A lone histidine sits on a helix of the target, flanked by arginines and next to strands that carry nonpolar side chains. This is the binding site on a SnoaL-like domain-containing protein from Actinomycetes, and the binder is a helical miniprotein of 69 residues. All structures and effects on binding described here are computed, not measured at the bench.

Target sequence: MSSAHLTPATDLAGYLTRYAEEITFGDEEPGTVMDRYHTPDYELVNDGILLDRQRLLDHVHSGRRRAAAVRVEVDEALVSGDRVAARYRLTASMRRGNVISTEIHMFGRLADDGRLRRATQLTRTIPASDGGATGP

Starting binder: ESIFAKLTDDEFDAAFEFFKKNGFSEESVKEFLKLIQPRLGIKTEEELDKAAKELYEDLRYAYPELREL

Folding the sequences together gives this model.
Amino acid sequence: MSSAHLTPATDLAGYLTRYAEEITFGDEEPGTVMDRYHTPDYELVNDGILLDRQRLLDHVHSGRRRAAAVRVEVDEALVSGDRVAARYRLTASMRRGNVISTEIHMFGRLADDGRLRRATQLTRTIPASDGGATGP
Amino acid sequence: ESIFAKLTDDEFDAAFEFFKKNGFSEESVKEFLKLIQPRLGIKTEEELDKAAKELYEDLRYAYPELREL
Repeated sequence: MSSAHLTPATDLAGYLTRYAEEITFGDEEPGTVMDRYHTPDYELVNDGILLDRQRLLDHVHSGRRRAAAVRVEVDEALVSGDRVAARYRLTASMRRGNVISTEIHMFGRLADDGRLRRATQLTRTIPASDGGATGP
Repeated sequence: ESIFAKLTDDEFDAAFEFFKKNGFSEESVKEFLKLIQPRLGIKTEEELDKAAKELYEDLRYAYPELREL
């Protein structure tokens, strides 16, 4: 049985919102969640910083311990062949009290099975205007 | 084991106050690490330089608001 339901290829906006919730607040092992949406050789370049699967997993473990809430709002999402592009806002509330909203511009490449194989992101921090996020 | 993963909540709070006062850069992260270096088992200047670069990158990724300092 293939993973033919929700993938980055079939629903890019859905992936962006559900992955954030599942990876941060779900009760599944982080590697299982990551591998559902990303290939094992997935690499993210975020603001020039290369994060491979293991480095991302280290951050997931930290995020699960430190984050109180996360919310993703997708402003644009495009898929064309094996290429994806999105612009979205991620708002994270940390248990230490700070709340940060980030606009993210993402370009990526899909594997044949619809999982994300590569992504590059540029980010811009935006001020919280209405008391921060109360994400799901 | 990454330095980022080893930081306690108190150390994170202290780091953020340090960066508010001193800016956020590889240099300021290195200076912060000197304050907690014995607990982390960092013994050489080469280890400290590597730890500072890696911690800077991890903090930059996890807390993008730090770039505003």

Each variant is made from the parent, the best design up to that point. Substitutions are always in the binder, and the target's residues are identified as such.

## Variant 1: F4E and L7M

In the binder's opening loop, Phe4 rests against target His59 and Ser62, while the Leu7 backbone hydrogen-bonds to target Arg65 and Arg66. What do F4E and L7M do together?

Prediction: They are expected to hurt. Glu4 hydrogen-bonds to both of the ring's former partners, and Met7 keeps only the bond to target Arg65. The polar contacts may not repay the lost aromatic packing.

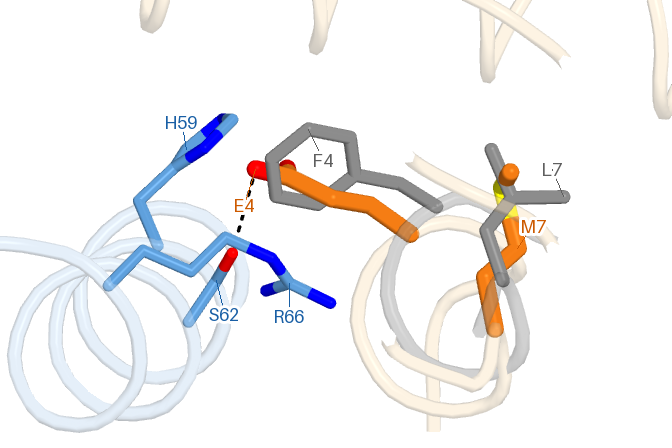
F4E and L7M near target His59, Ser62 and Arg66, with old side chains gray, new ones orange and target residues blue. These views use one predicted model apiece and draw its polar contacts as dashes; only those that persist from model to model count as bonds in the text.

## Variant 2: R67Y and E68K

In helix 4, Arg67 forms a salt bridge with target Asp47 and hydrogen-bonds to target Thr123, while Glu68 lies against target Thr125. How does R67Y with E68K fare?

Prediction: This variant is predicted to bind worse. Lys68 still meets target Thr125, but Tyr67 finds no lasting partner, so losing the arginine's network is the likelier cause.

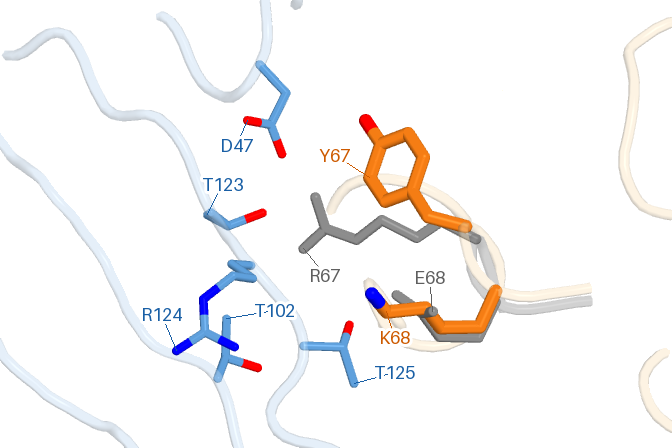
R67Y and E68K beside target Asp47, Thr123 and Thr125.

## Variant 3: F12L and E68D

Phe12, in helix 1, leans on target Arg66, as Glu68 does on target Thr125. What happens when F12L and E68D make both smaller?

Prediction: The pair is expected to help, and this variant becomes the parent. Leu12 keeps its contact, Asp68 only grazes target Thr125, and binder Tyr63 gains a hydrogen bond to target Arg66. That bond may contribute, but neither substitution can be credited alone.

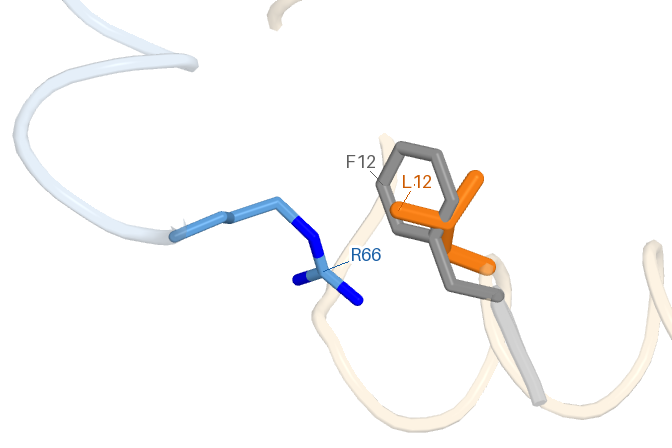
F12L next to target Arg66.

## Variant 4: Y61F, R67E and D68N

Tyr61, in helix 3, nestles among target Leu44, Asn46, Leu51, Leu56 and His59. Arg67 pairs with target Asp47, and Asp68 skims target Thr125. What follows from Y61F, R67E and D68N?

Prediction: The variant comes out behind in the prediction. Phe61 keeps most of the packing and Asn68 changes little, but Glu67 disengages and Tyr63 loses its hydrogen bond. Repulsion between Glu67 and target Asp47 is a plausible cause.

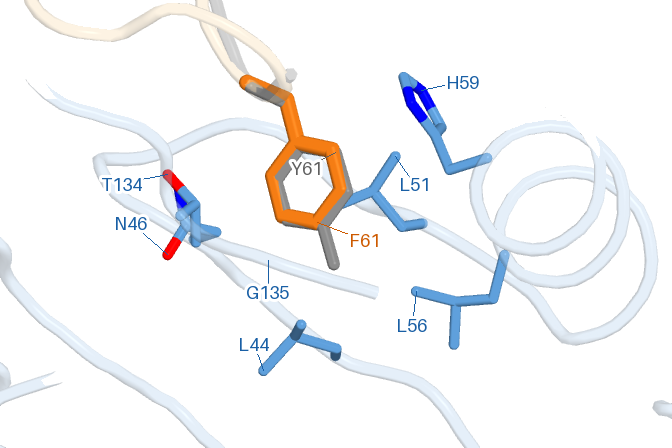
Y61F among target Leu44, Asn46, Leu51, Leu56 and His59.

## Variant 5: S2H and D58L

Binder Asp58, in helix 3, makes a salt bridge to target Arg55 and a hydrogen bond to target His59. Ser2, in the opening loop, brushes the target's own Asp58. What is the effect of S2H with D58L?

Prediction: The combination is expected to reduce affinity sharply. His2 settles against target Asp58 and Leu58 against target Arg55, but leucine can make neither polar link, which probably explains the loss.

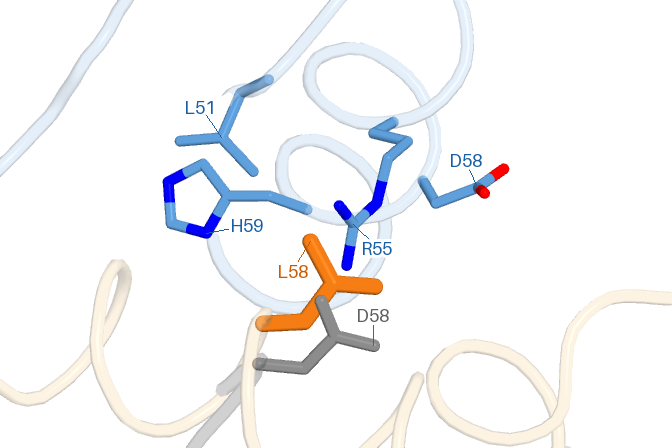
Binder D58L facing target Leu51, Arg55, Asp58 and His59.

## Variant 6: R67A

In this parent, Arg67 links target Asp47, Thr123 and Thr125. What if R67A alone trims it to a methyl group?

Prediction: The substitution is predicted to be strongly deleterious. Ala67 holds on to nothing, and the binder shifts on the target, suggesting that the long, charged side chain helps fix its position.

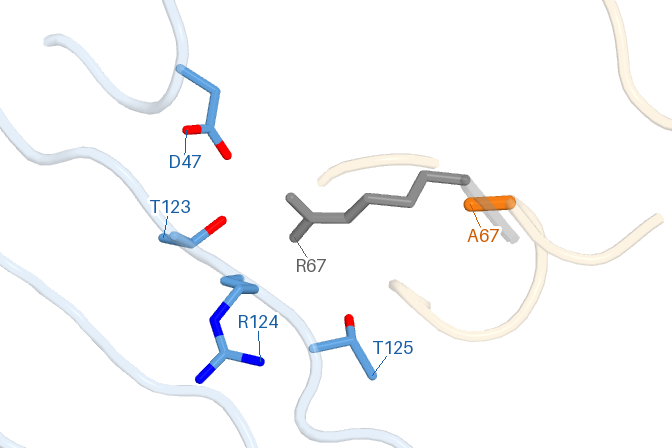
R67A near target Asp47, Thr123, Arg124 and Thr125.

## Variant 7: D58Y and P64I

Binder Asp58 engages target Arg55 and His59, while Pro64, at the start of helix 4, lightly touches target Ile100, Thr102 and Thr125. Where do D58Y and P64I lead?

Prediction: This variant is predicted to bind far worse. It cannot be placed reliably on the target, so its contacts are unknown. Losing the acid, the proline's rigidity or both could be responsible.

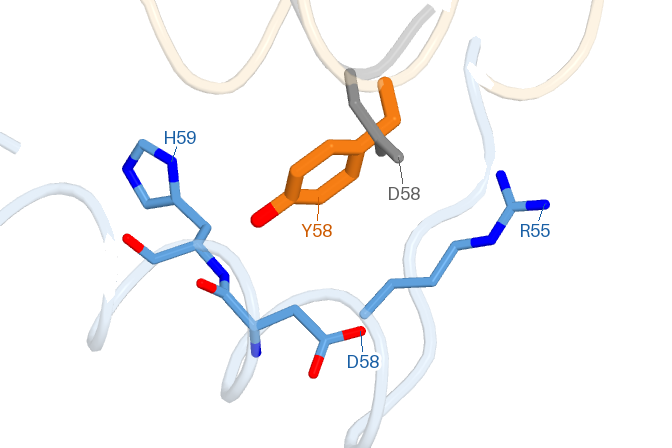
Binder D58Y with target Arg55, Asp58 and His59.

## Variant 8: Y61Q and R67K

Tyr61 covers the patch around target Asn46 and Leu51, and Arg67 bridges to target Asp47. How do Y61Q and the charge-preserving R67K compare with the parent?

Prediction: They come out far behind in the prediction. Gln61 hydrogen-bonds to target Asn46 but leaves the leucines. Lys67 keeps the salt bridge and a bond to target Thr123, yet loses those to that residue's backbone and to target Thr125. Charge alone may not replace arginine's branched tip, although the two substitutions cannot be separated.

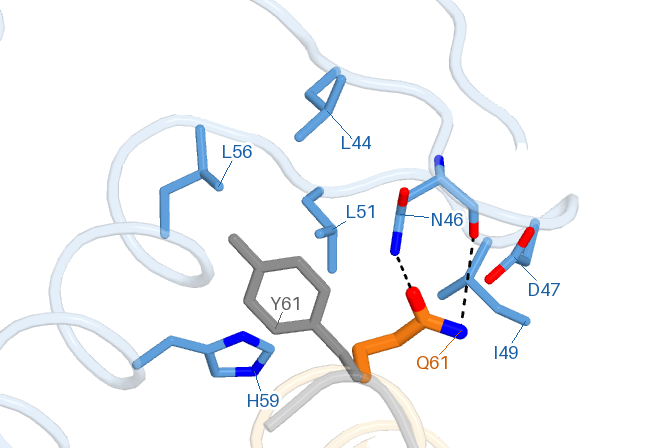
Y61Q amid target Asn46, Ile49, Leu51 and His59.

## Variant 9: L12E, R60E and D68H

Leu12 sits against target Arg66, Arg60 in helix 3 against target Ile49, and Asp68 just reaches target Thr125. What comes of L12E, R60E and D68H?

Prediction: Together they are expected to hurt. Both glutamates keep only a faint touch on their partners, and His68 has no stable contact. Thinner packing may be the cause, and Glu12 gains no salt bridge despite the nearby arginine.

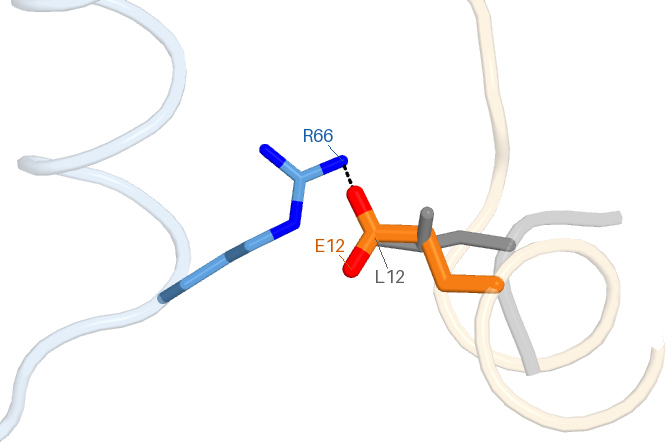
L12E alongside target Arg66.

## Variant 10: Q37A and D68E

Gln37, in helix 2, has no regular partner on the target, and Asp68 is marginally in touch with target Thr125. What do Q37A and D68E bring?

Prediction: They are predicted to be neutral, and the parent stays. Ala37 remains off the interface and Glu68 at its fringe, which suggests that the acid's length matters little here.

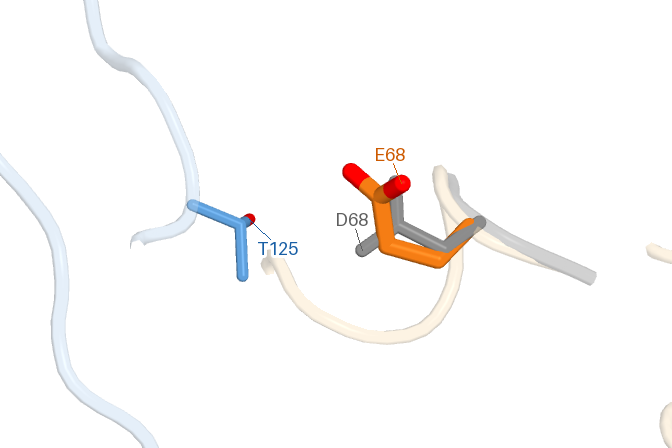
D68E close to target Thr125.

## Variant 11: D58S

Binder Asp58 ties together target Arg55 and His59. How does D58S, which leaves a small, polar but uncharged side chain, affect binding?

Prediction: It is expected to reduce affinity greatly. Ser58 scarcely reaches either residue, and both the salt bridge and the hydrogen bond vanish. With no other substitution present, this points to the carboxylate as an anchor.

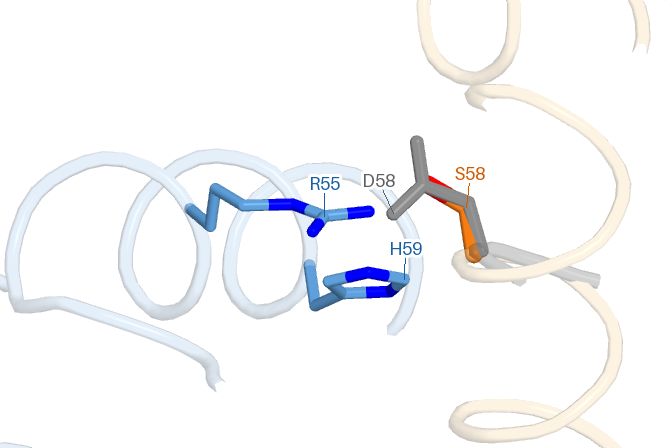
D58S opposite target Arg55 and His59.

## Variant 12: F4L and D9Q

Phe4 lies on target His59 and Ser62, and Asp9, in helix 1, forms salt bridges with target Arg65 and Arg66. What results from F4L with D9Q?

Prediction: The variant is predicted to bind much worse. The binder docks differently, with Leu4 on target Ile100 and Thr125, and Gln9 hydrogen-bonded to target Arg124. One or both original residues probably help hold it against the target's helix.

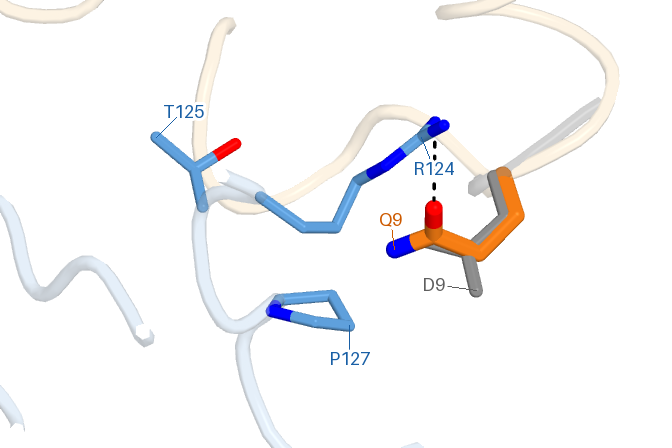
D9Q near target Arg124, Thr125 and Pro127, with the old binder laid onto the new pose.

## Variant 13: Y63T

From the loop between helices 3 and 4, Tyr63 hydrogen-bonds to target Arg66. What happens when Y63T puts the hydroxyl on a shorter side chain?

Prediction: The substitution is predicted to be deleterious. Thr63 makes no persistent contact, presumably because it cannot span the distance that the ring covers.

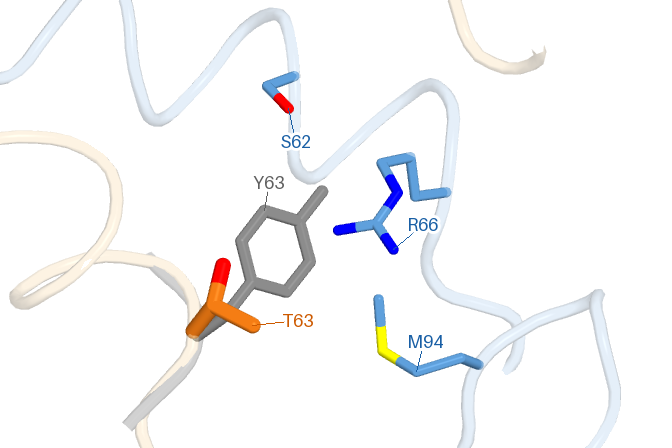
Y63T with target Ser62, Arg66 and Met94.

## Variant 14: D9T, E57W and R67L

Glu57, in helix 3, touches target Ile49 and pairs with target Arg55. Asp9 pairs with target Arg65 and Arg66, and Arg67 with target Asp47. How do D9T, E57W and R67L fare?

Prediction: They are expected to hurt badly, and no trustworthy arrangement of the complex emerges. Removing salt bridges across the interface is a likely reason, though each substitution's share is unknown.

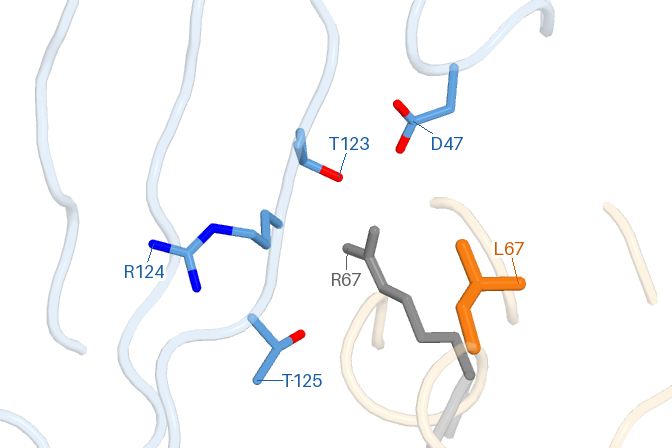
R67L beside target Asp47, Thr123, Arg124 and Thr125.

## Variant 15: E65H

Glu65, in helix 4, rests on target Ile100. What does E65H do there?

Prediction: It is expected to enhance affinity and is carried into the new parent. His65 keeps the same contact. Elsewhere, the Leu7 backbone gains a hydrogen bond to target Arg65, Asp10 pairs with target Arg96, and Arg60 meets target Asp47. A largely uncharged ring may suit the nonpolar isoleucine better than an acid does, letting the binder settle.

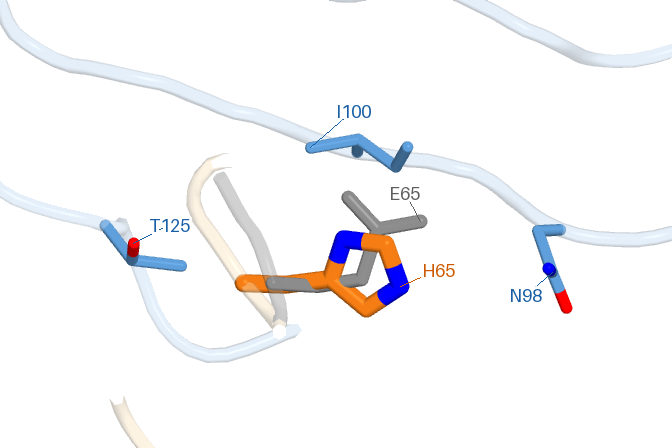
E65H near target Asn98, Ile100 and Thr125.

## Variant 16: K6R

Lys6, in the opening loop, makes no sustained contact with the target. How does K6R compare?

Prediction: It comes out about level in the prediction and is not kept. Arg6 carries the same charge and likewise finds no partner, which probably explains the tie.

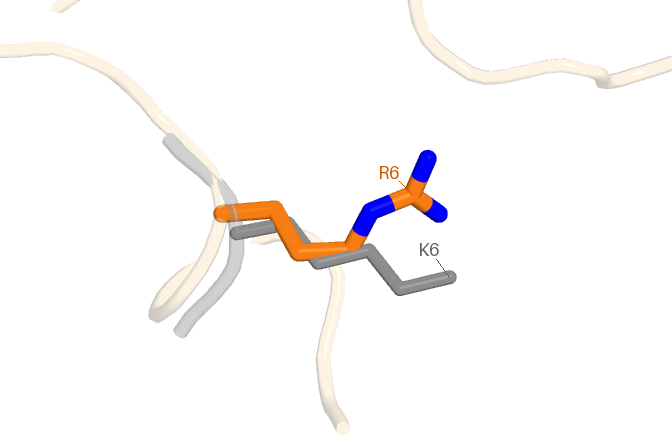
K6R, with no target residue close enough to be drawn.

## Variant 17: I3V, L12F and Y61T

Ile3, in the opening loop, has no fixed partner, Leu12 touches target Arg66, and Tyr61 spreads over target Leu44, Asn46, Leu51, Leu56 and His59. What follows from I3V, L12F and Y61T?

Prediction: The set is predicted to be beneficial, and all three pass into the parent. Val3 stays off the target, Phe12 lies on target Arg66, and Thr61 touches only target Asn46 and His59. Ser2 gains a hydrogen bond to target Asp58. These contacts do not clearly explain the gain, but the ring at position 61 appears dispensable in this combination.

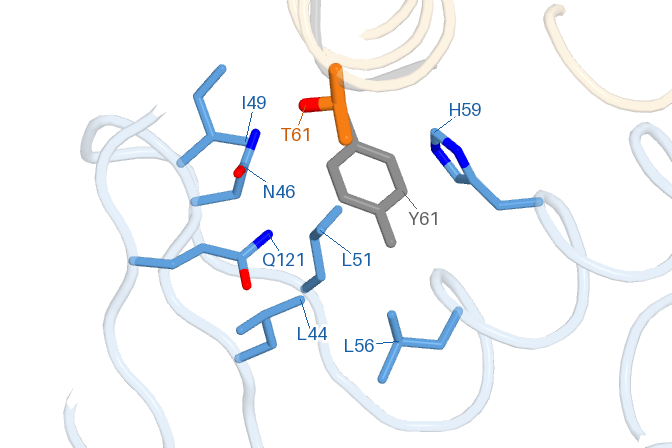
Y61T among target Leu44, Asn46, Leu51, Leu56 and His59.

## Variant 18: E57W, T61M and P64L

Glu57 contacts target Ile49 and Arg55, and Thr61 target Asn46 and His59. Pro64 now sits on target Ile100 and Thr102, its backbone hydrogen-bonded to target Thr125. What do E57W, T61M and P64L produce?

Prediction: The variant is predicted to bind far worse, and its placement is too uncertain to read contacts from. Three larger side chains may crowd the interface, and tryptophan cannot supply glutamate's salt bridge.

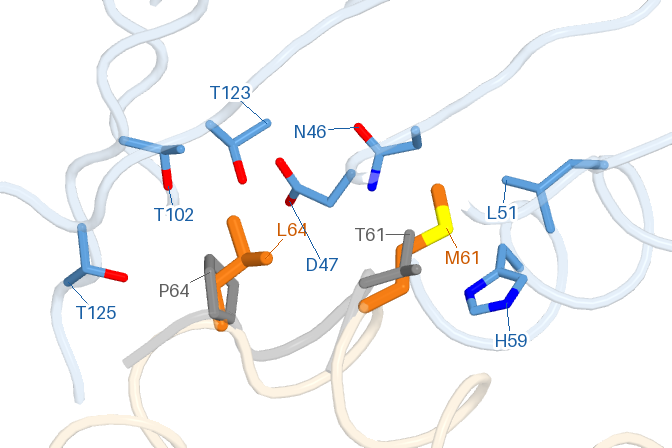
T61M and P64L near target Asn46, His59, Thr102 and Thr125.

## Variant 19: D58Y

Binder Asp58 still bonds to target Arg55 and His59. What does D58Y do on its own?

Prediction: It comes out far behind in the prediction. Tyr58 lies against target His59 and hydrogen-bonds to target Ser62, and Phe4 and His65 add contacts. However, target Arg55 loses both the salt bridge and a bond from the binder's Glu54 backbone, while Tyr63 loses its bond to target Arg66 and Ala5 leaves target Asp58. The new contacts apparently cannot compensate.

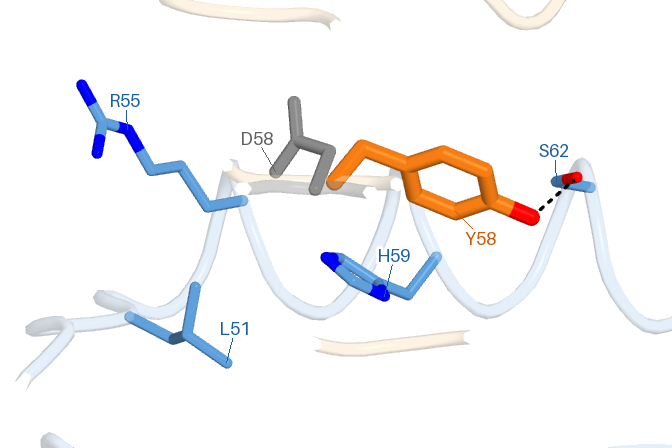
D58Y facing target Leu51, Arg55, His59 and Ser62.

## What the predictions favor

Variant 17 is the best design overall and is predicted to bind far better than the start. It carries I3V, Y61T, E65H and E68D, with position 12 back to phenylalanine.

Final binder: ESVFAKLTDDEFDAAFEFFKKNGFSEESVKEFLKLIQPRLGIKTEEELDKAAKELYEDLRTAYPHLRDL

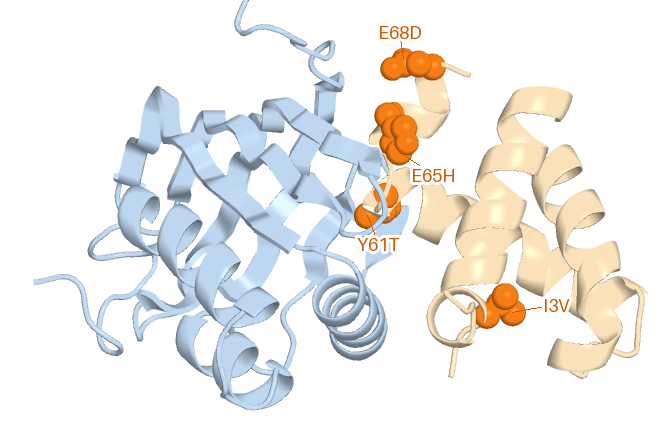
The whole final complex, with the target pale blue, the binder pale orange and side chains that differ from the start as orange spheres.

The predictions most clearly favor two charged anchors on the binder: an aspartate at 58 for target Arg55 and His59, and an arginine at 67 for target Asp47 and Thr123. They also favor a tyrosine at 63, long enough to reach target Arg66. Phe4, Pro64 and the acids Asp9 and Glu57 seem worth keeping, although that evidence comes only from combined substitutions. Asp10 and Asp13 complete the modelled charge pairing at target Arg96.

Histidine is preferred to glutamate at 65, beside target Ile100. Position 12 accepts leucine or phenylalanine, position 61 can be as small as threonine, and positions 6 and 37 appear tolerant. The predictions argue against removing either anchor's charge, trading salt bridges for nonpolar bulk, or enlarging several interface side chains at once.